The starting design is an antibody Fv modeled against a Big-1 domain-containing protein from Streptomycetaceae, with loops from both its chains resting on the target. All structures here are models, and every effect on binding is a computed estimate that no experiment has tested.

Target sequence: MTSDKKPVQLTARTVSGHVVANAPISGDFEATLTDTDGKPIVGRQITFYSTASGQRVGSATTDQSGIAKLNSGSKILDPVIVASTLTTGCEARFEGDDEYQAASAHAGTAVGV

Starting design: VH: QVQLVQSGAEVKKPGSSVKVSCKASGYSILIDYIHWVRQAPGQGLEWMGWILPYDGNTQYNEKFKGRVTITADKSTSTAYMELSSLRSEDTAVYYCARRHDEVLYWGQGTTVTVSS VL: DIQMTQSPSSLSASVGDRVTITCKASQNISNVLAWYQQKPGKAPKSLISSASTLQSGVPSRFSGSGSGTDFTLTISSLQPEDFATYFCQQQVLLPQTFGQGTKVEIK

Computed backbone of the complex, before any changes:
Amino acid sequence: MTSDKKPVQLTARTVSGHVVANAPISGDFEATLTDTDGKPIVGRQITFYSTASGQRVGSATTDQSGIAKLNSGSKILDPVIVASTLTTGCEARFEGDDEYQAASAHAGTAVGV
Amino acid sequence: QVQLVQSGAEVKKPGSSVKVSCKASGYSILIDYIHWVRQAPGQGLEWMGWILPYDGNTQYNEKFKGRVTITADKSTSTAYMELSSLRSEDTAVYYCARRHDEVLYWGQGTTVTVSS
Amino acid sequence: DIQMTQSPSSLSASVGDRVTITCKASQNISNVLAWYQQKPGKAPKSLISSASTLQSGVPSRFSGSGSGTDFTLTISSLQPEDFATYFCQQQVLLPQTFGQGTKVEIK
């Protein structure tokens, strides 16, 4: 690697409700962005994607703890895509910037039927 | 622009295994899911599974569970698919595909022929 | 598993014809559907994602529509290079599944 940019650590998880037939689905998508020493990286955009389709679910900015949270309960988010993402997996992506390298992470499936 | 180059055609006997490689060039594949899809002669496409090379996350089509293993070597930007206990029905072209955003970019395919 | 059913299985058409291919999902997949073109001996090529989003480098004569369970690929004026097999794919649940294909042949 010839990049002068610093490596990062990115993790992702879902805080999900149950996936049920014909019912609204709710849950949160979270990512944590830190440097290699575990220090939070603040003010950076994280974009969440459905693992199954690669479709963008939404984005959020890391807070003082390095955590970006996307609330899936919004009427703006398509419930079929949210359900797909919660059941097949979520990918969080940090595109990098002038200081930090890009990274991605997945959150595993969590299913309540 | 990422290009995927797969290993060459193989002829196998029933009961053996095959391991197909898929090497990315142009960009690192570490942050993109790599899919494996096969196509039997004159047939449609059948999804086999995927891997995220960055952390080794995998998912498999249950049809192949126990017979398929998908791996990646981050240092060489290469993904692998190994299919064991081969049968004549496994004769197919095997594709790797990189998902970037919503789009699959496909390797050239690897023909695997299983015959006695 | 989500079953994807294409119609027709094959069709014959002339250069300049409007061609319509349909894809039906066994359950609601929202707009999470892709279309591919495949020529003999070649890997599939992505045409459309999210039911209607045309991919870079794909001619504007291709279009996609639909949501839920019923989807359509349209070629507004068929060209010689469009004679191929077309597949739809649902990307909403695992295993991801493809339609059986529609072969478009020259009349």

Residues are numbered sequentially along each chain, not by an antibody scheme. The binder gathers around the target loop from T51 to Q55. Heavy-chain Y33 and R99 meet target T51, heavy-chain W50 covers target A52, and light-chain N31, V32 and S50 surround target Q55. Light-chain N28, S30, V92 and L94 line the target's largely helical stretch from D78 to T88. This design is the first baseline, and each step is compared with the best design up to that point.

What happens with heavy-chain Y54N+R99W, in CDR-H2 and CDR-H3? The pair scores about level with the baseline and is not kept. N54 hydrogen-bonds to the backbone of target S104, where tyrosine had no lasting contact, but W99 gives up arginine's hydrogen bond to the target T51 backbone. Elsewhere, the heavy chain gains contacts with target R93, A102 and S104 while the light chain lets go of target Q55, so gains and losses may cancel.

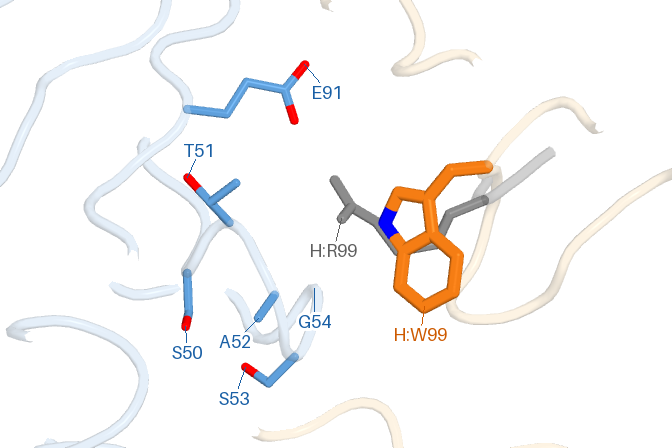
Heavy-chain R99W is shown with the old side chain in gray, the new one in orange, and target S50 through G54 and E91 in blue. Throughout, dashed lines are the polar contacts of just the one model drawn; a bond that most other predictions lack is treated as absent in the text.

How does heavy-chain W50R, in CDR-H2, fare? It is predicted to destabilize the complex greatly and is dropped. Tryptophan lies against target A52, whereas the arginine variant cannot be placed reliably on the target. Trading a broad aromatic surface for a flexible, charged side chain probably suits this spot poorly.

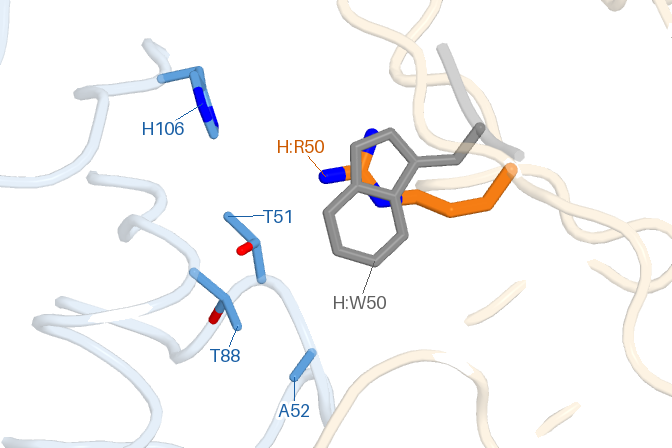
Heavy-chain W50R is shown with target T51, A52, T88 and H106.

What does light-chain Q96F do in CDR-L3? Predicted binding is essentially unchanged, so Q96 stays. Phenylalanine rests against target A52, which glutamine only grazes, but the closer contact brings no clear benefit.

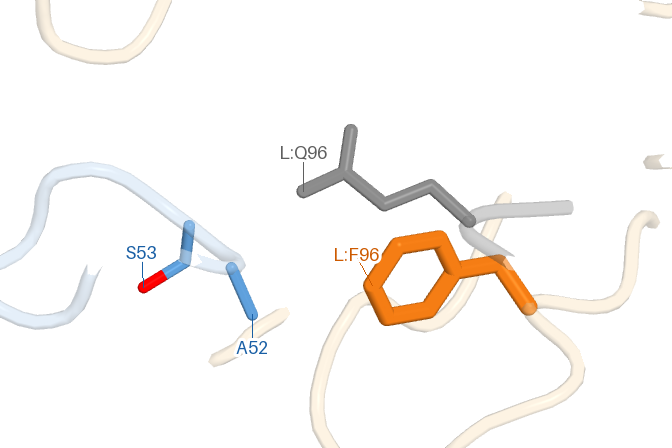
Light-chain Q96F appears beside target A52 and S53.

And light-chain Q91Y, in the same loop? It is predicted to stabilize the complex and enters the baseline. Glutamine only brushes target A52, S53 and S84. Tyrosine settles against S53, and nearby light-chain L93 now meets target S84. The larger, stiffer side chain plausibly fills space that glutamine leaves loose.

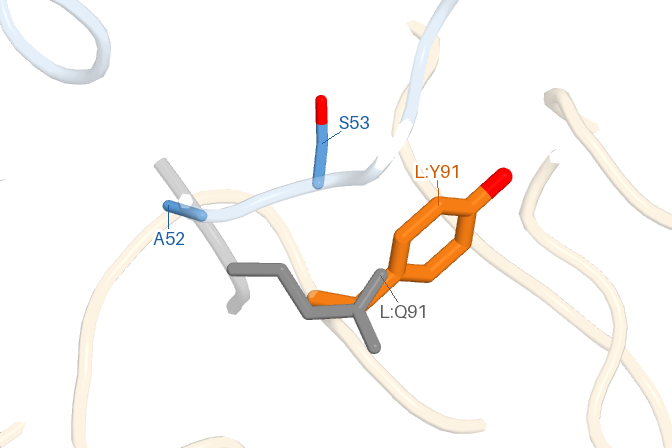
Light-chain Q91Y appears beside target A52 and S53.

How does heavy-chain Y54N+R99Q compare? This variant is a poorer predicted binder and is set aside. In the current baseline, Y54 lies on target A103 and S104, while R99 hydrogen-bonds to the backbone of target T51 and A52 and touches G54. N54 holds no lasting contact, and the shorter, neutral Q99 merely skims the target loop. Either loss could contribute.

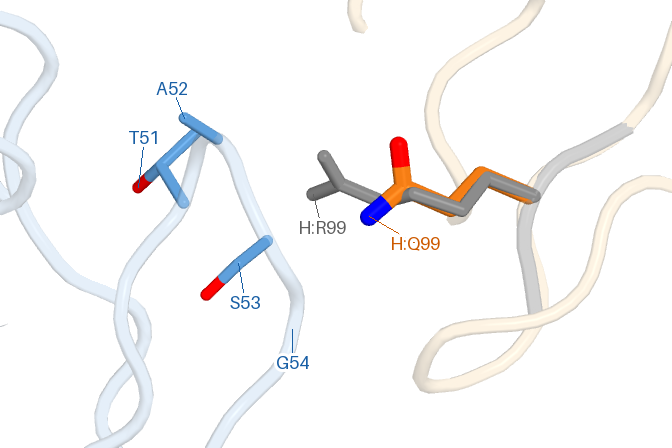
Heavy-chain R99Q is shown with target T51 through G54, with the old binder overlaid on the new pose.

What follows from light-chain V32K, in CDR-L1? It scores above the baseline and is carried forward. Valine touches only target Q55. Lysine stretches along target S53, Q55 and I81 and hydrogen-bonds to Q55, which suggests that the site suits a long hydrocarbon stem with a polar tip. Light-chain N31 and heavy-chain E102 lose their contacts with Q55. Meanwhile, heavy-chain I31 and N57 gain hydrogen bonds to target S104 and H106 respectively, and heavy-chain R99 forms a salt bridge with target E91.

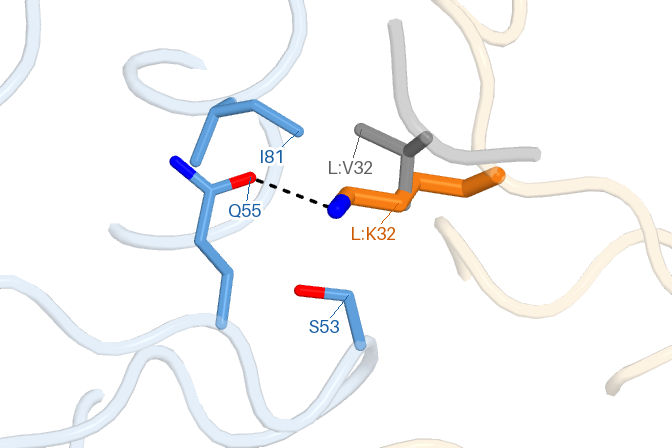
Light-chain V32K is drawn with target S53, Q55 and I81.

What is the effect of heavy-chain D55S, in CDR-H2? The result is a far poorer predicted binder, and D55 is retained. Aspartate hydrogen-bonds to the backbone of target H106, a residue that the shorter serine hardly reaches. Heavy-chain I31, L52 and Y54 also lose contacts with target S104, A105 and V8 respectively, although heavy-chain Y33 gains a hydrogen bond to target E91. Aspartate seems to anchor its neighbors along this target strand.

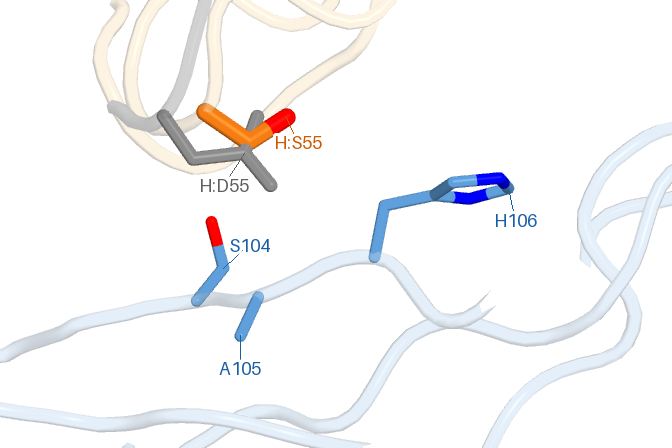
Heavy-chain D55S is shown alongside target S104, A105 and H106.

Where does heavy-chain Y33V+Y54N, in CDR-H1 and CDR-H2, leave the design? It scores below the baseline and is not adopted. Y33 leans on target T51 and E91, which the small valine scarcely meets. N54 hydrogen-bonds to the target S104 backbone, replacing tyrosine's bond to the target V8 backbone and its contact with A103 and S104. Despite some new contacts elsewhere, heavy-chain R99 loses its bonds to target T51 and E91. Removing the rings probably loosens the fit, though their separate effects are unknown.

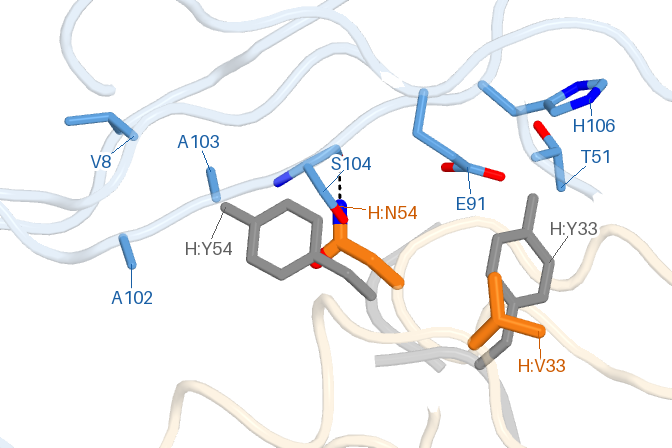
Heavy-chain Y33V+Y54N is shown with target residues including V8, T51, E91, A103 and S104.

What about light-chain S30N, in CDR-L1? It makes little difference to predicted binding, and the baseline stands. Both side chains hydrogen-bond to target D78, and asparagine trades contact with target V80 for contact with D78 and I81. Either small polar residue appears adequate.

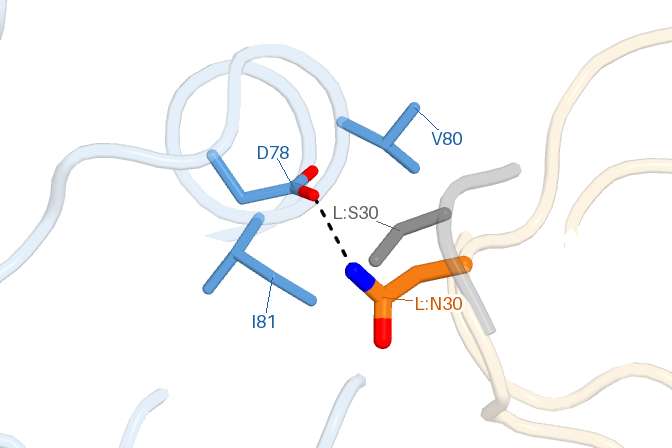
Light-chain S30N appears with target D78, V80 and I81.

How does the complex respond to heavy-chain L52I, in CDR-H2? The mutation is predicted to destabilize it greatly, so leucine stays. Leucine lies across target S104 and A105, whereas isoleucine meets H106 instead. Heavy-chain I31 loses its hold on target A103 and S104, and heavy-chain Y33 comes off target E91. Isoleucine is the same size but branches closer to the backbone, a shape that may disturb the fit along the strand.

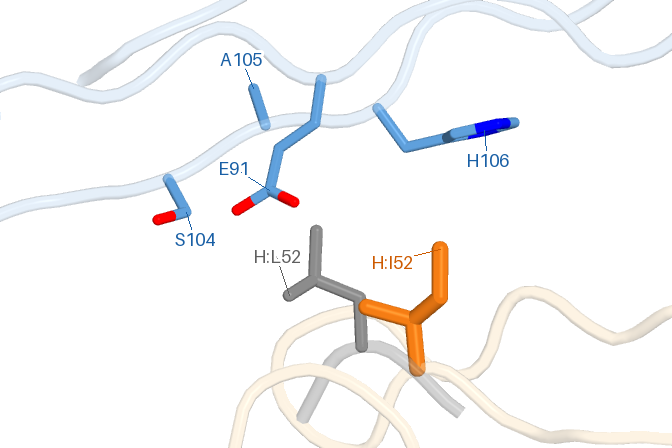
Heavy-chain L52I is drawn with target E91 and S104 through H106.

What comes of heavy-chain D101E + light-chain L94F, in CDR-H3 and CDR-L3? The variant is a better predicted binder, and both mutations join the baseline. Neither acidic residue at heavy-chain position 101 keeps a contact with the target. Light-chain F94 preserves leucine's contact with target T88 and extends to T51 and A52. Heavy-chain W50 shifts from target A52 to H106, and heavy-chain Y33 gains hydrogen bonds to target T51 and H106 as heavy-chain N57 loses its bond to H106. A ring bridging the target's helix and loop is a plausible explanation, but neither mutation is tested alone.

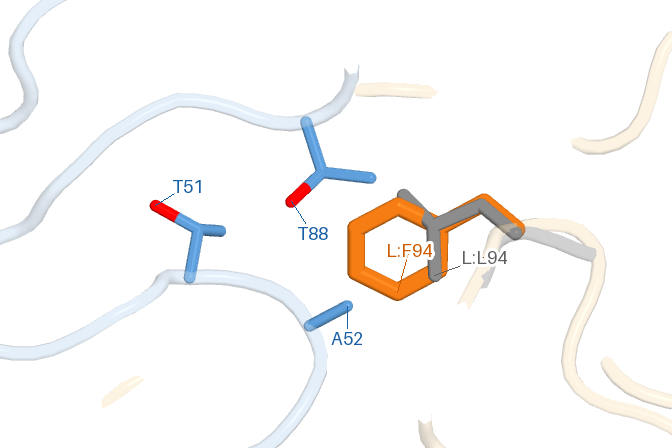
Light-chain L94F is shown with target T51, A52 and T88.

How does heavy-chain I31N+L52Y, in CDR-H1 and CDR-H2, turn out? It scores far below the baseline and is discarded. I31 lies along target A102 to S104, and its backbone hydrogen-bonds to target R93 and S104, whereas asparagine makes only glancing contact. Y52 hydrogen-bonds to target E91 but gives up leucine's contact with A105 and H106. The salt bridge from heavy-chain D32 to target R93 also disappears. Together, the mutations seem to unseat the heavy chain from the strand.

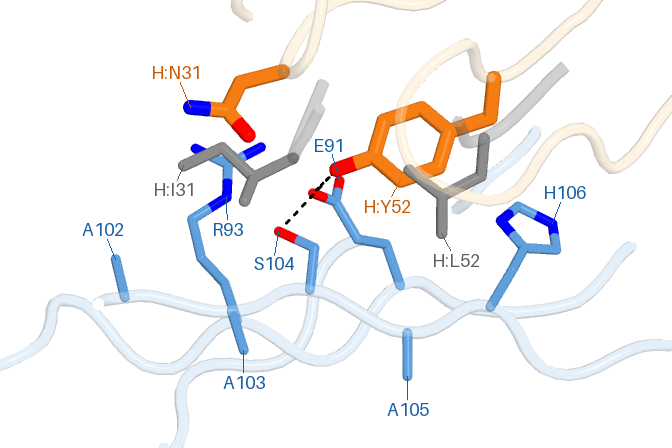
Heavy-chain I31N+L52Y appears with target E91, R93 and A102 through H106.

What does heavy-chain Y33W + light-chain N28Y, in CDR-H1 and CDR-L1, do? The pair is predicted to destabilize the complex and is not kept. W33 still touches target T51 and H106, but exchanges tyrosine's hydrogen bonds to them for one to target E91. Y28 keeps the contact with target V80 and adds a hydrogen bond to D78. Among other shifts, heavy-chain W50 moves from target H106 back to A52, and light-chain Y91 loses its backbone bond to target S53. The added bulk may displace useful neighbors, though neither mutation can be singled out.

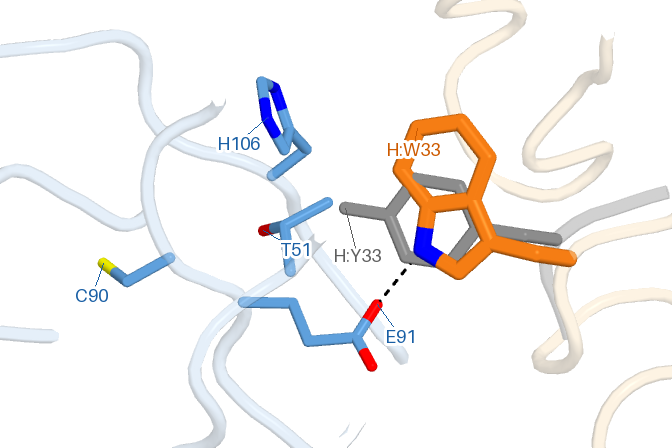
Heavy-chain Y33W is drawn with target T51, C90, E91 and H106.

What happens when light-chain Y91F removes a hydroxyl from CDR-L3? The design becomes a poorer predicted binder, so tyrosine remains. Both residues rest on target S53 and share a backbone hydrogen bond with it, so their own contacts do not explain the difference. Heavy-chain W50 again moves from target H106 to A52, heavy-chain Y33 loses its bond to target T51, and heavy-chain R99 gains one to target A52. The hydroxyl may therefore act indirectly.

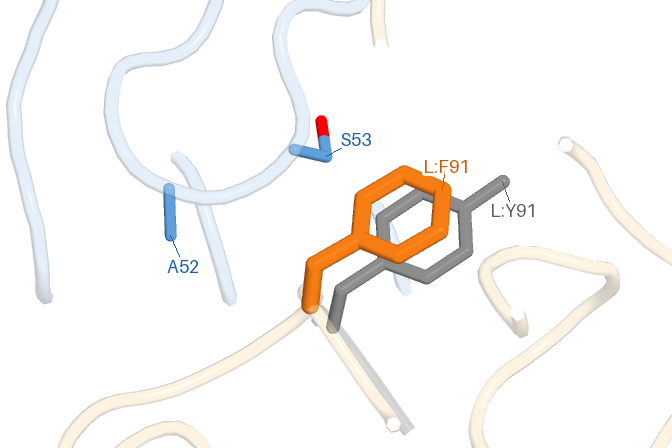
Light-chain Y91F is shown beside target A52 and S53.

How does heavy-chain L30F, in CDR-H1, compare? It scores about the same as the baseline and is left out. Leucine only grazes target S104, and phenylalanine finds no lasting partner. Although heavy-chain I31 loses its backbone bond to target R93, position 30 itself looks peripheral.

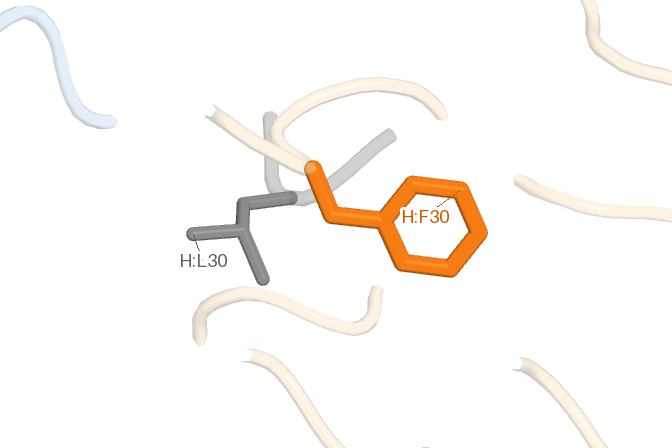
Heavy-chain L30F is shown with no target residue near enough to draw.

What is the effect of heavy-chain L52F+D55F, both in CDR-H2? This variant is a far poorer predicted binder, and the baseline is unchanged. F52 keeps leucine's contacts with target S104 to H106 and adds E91. F55 touches target A105, but its side chain cannot make aspartate's hydrogen bond to the H106 backbone. Heavy-chain I31 also loses contacts with target A102 to S104. The result echoes D55S and is consistent with a lost anchor, although crowding at position 52 could contribute.

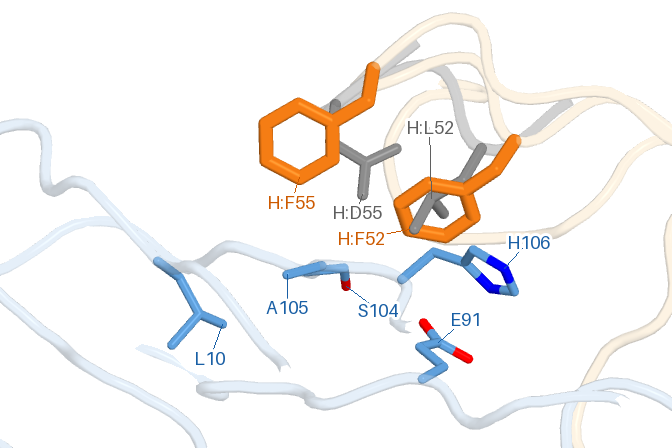
Heavy-chain L52F+D55F appears with target L10, E91 and S104 through H106.

The best design overall carries light-chain V32K+Q91Y+L94F and heavy-chain D101E. It is a far better predicted binder than the starting design, and its interface is modeled with confidence.

Final design: VH: QVQLVQSGAEVKKPGSSVKVSCKASGYSILIDYIHWVRQAPGQGLEWMGWILPYDGNTQYNEKFKGRVTITADKSTSTAYMELSSLRSEDTAVYYCARRHEEVLYWGQGTTVTVSS VL: DIQMTQSPSSLSASVGDRVTITCKASQNISNKLAWYQQKPGKAPKSLISSASTLQSGVPSRFSGSGSGTDFTLTISSLQPEDFATYFCQQYVLFPQTFGQGTKVEIK

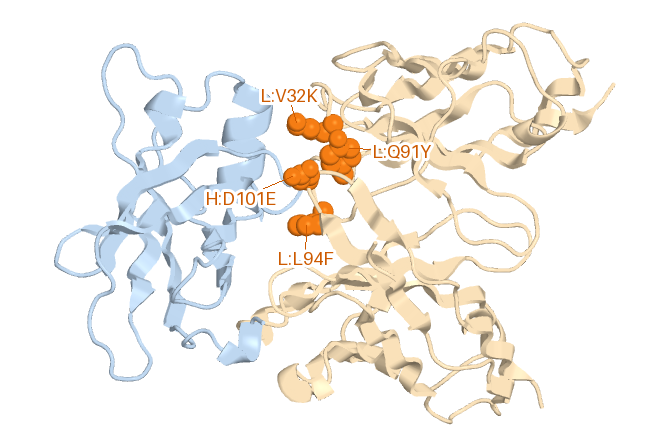
The whole final complex is shown with the target in pale blue, the binder in pale orange, and the side chains that differ from the start as orange spheres.

Against this target, the predictions favor a light chain that fills the space between the T51 to Q55 loop and the neighboring helical stretch. That means a long side chain with a polar tip at light-chain position 32, tyrosine rather than glutamine or phenylalanine at 91, and probably an aromatic ring at 94. A small polar residue at light-chain position 30 serves target D78.

On the heavy chain, they favor preserving the fit along target A102 to H106, especially leucine's shape at position 52 and aspartate's hydrogen bond to the target backbone at 55, flanked by I31 and Y54. Heavy-chain Y33 and W50 supply aromatic surfaces near target T51 and H106, while heavy-chain D32 and R99 pair with the opposite charges of target R93 and E91. Support for heavy-chain I31, Y33, Y54 and R99 comes only from contacts and paired mutations, one pair of them neutral, and support for D32 from contacts alone.

The changes to avoid, by these predictions, are arginine at heavy-chain position 50, isoleucine or possibly a larger ring at 52, and loss of the aspartate at 55. An added contact is not enough by itself, and a mutation is best judged together with what its neighbors gain or lose.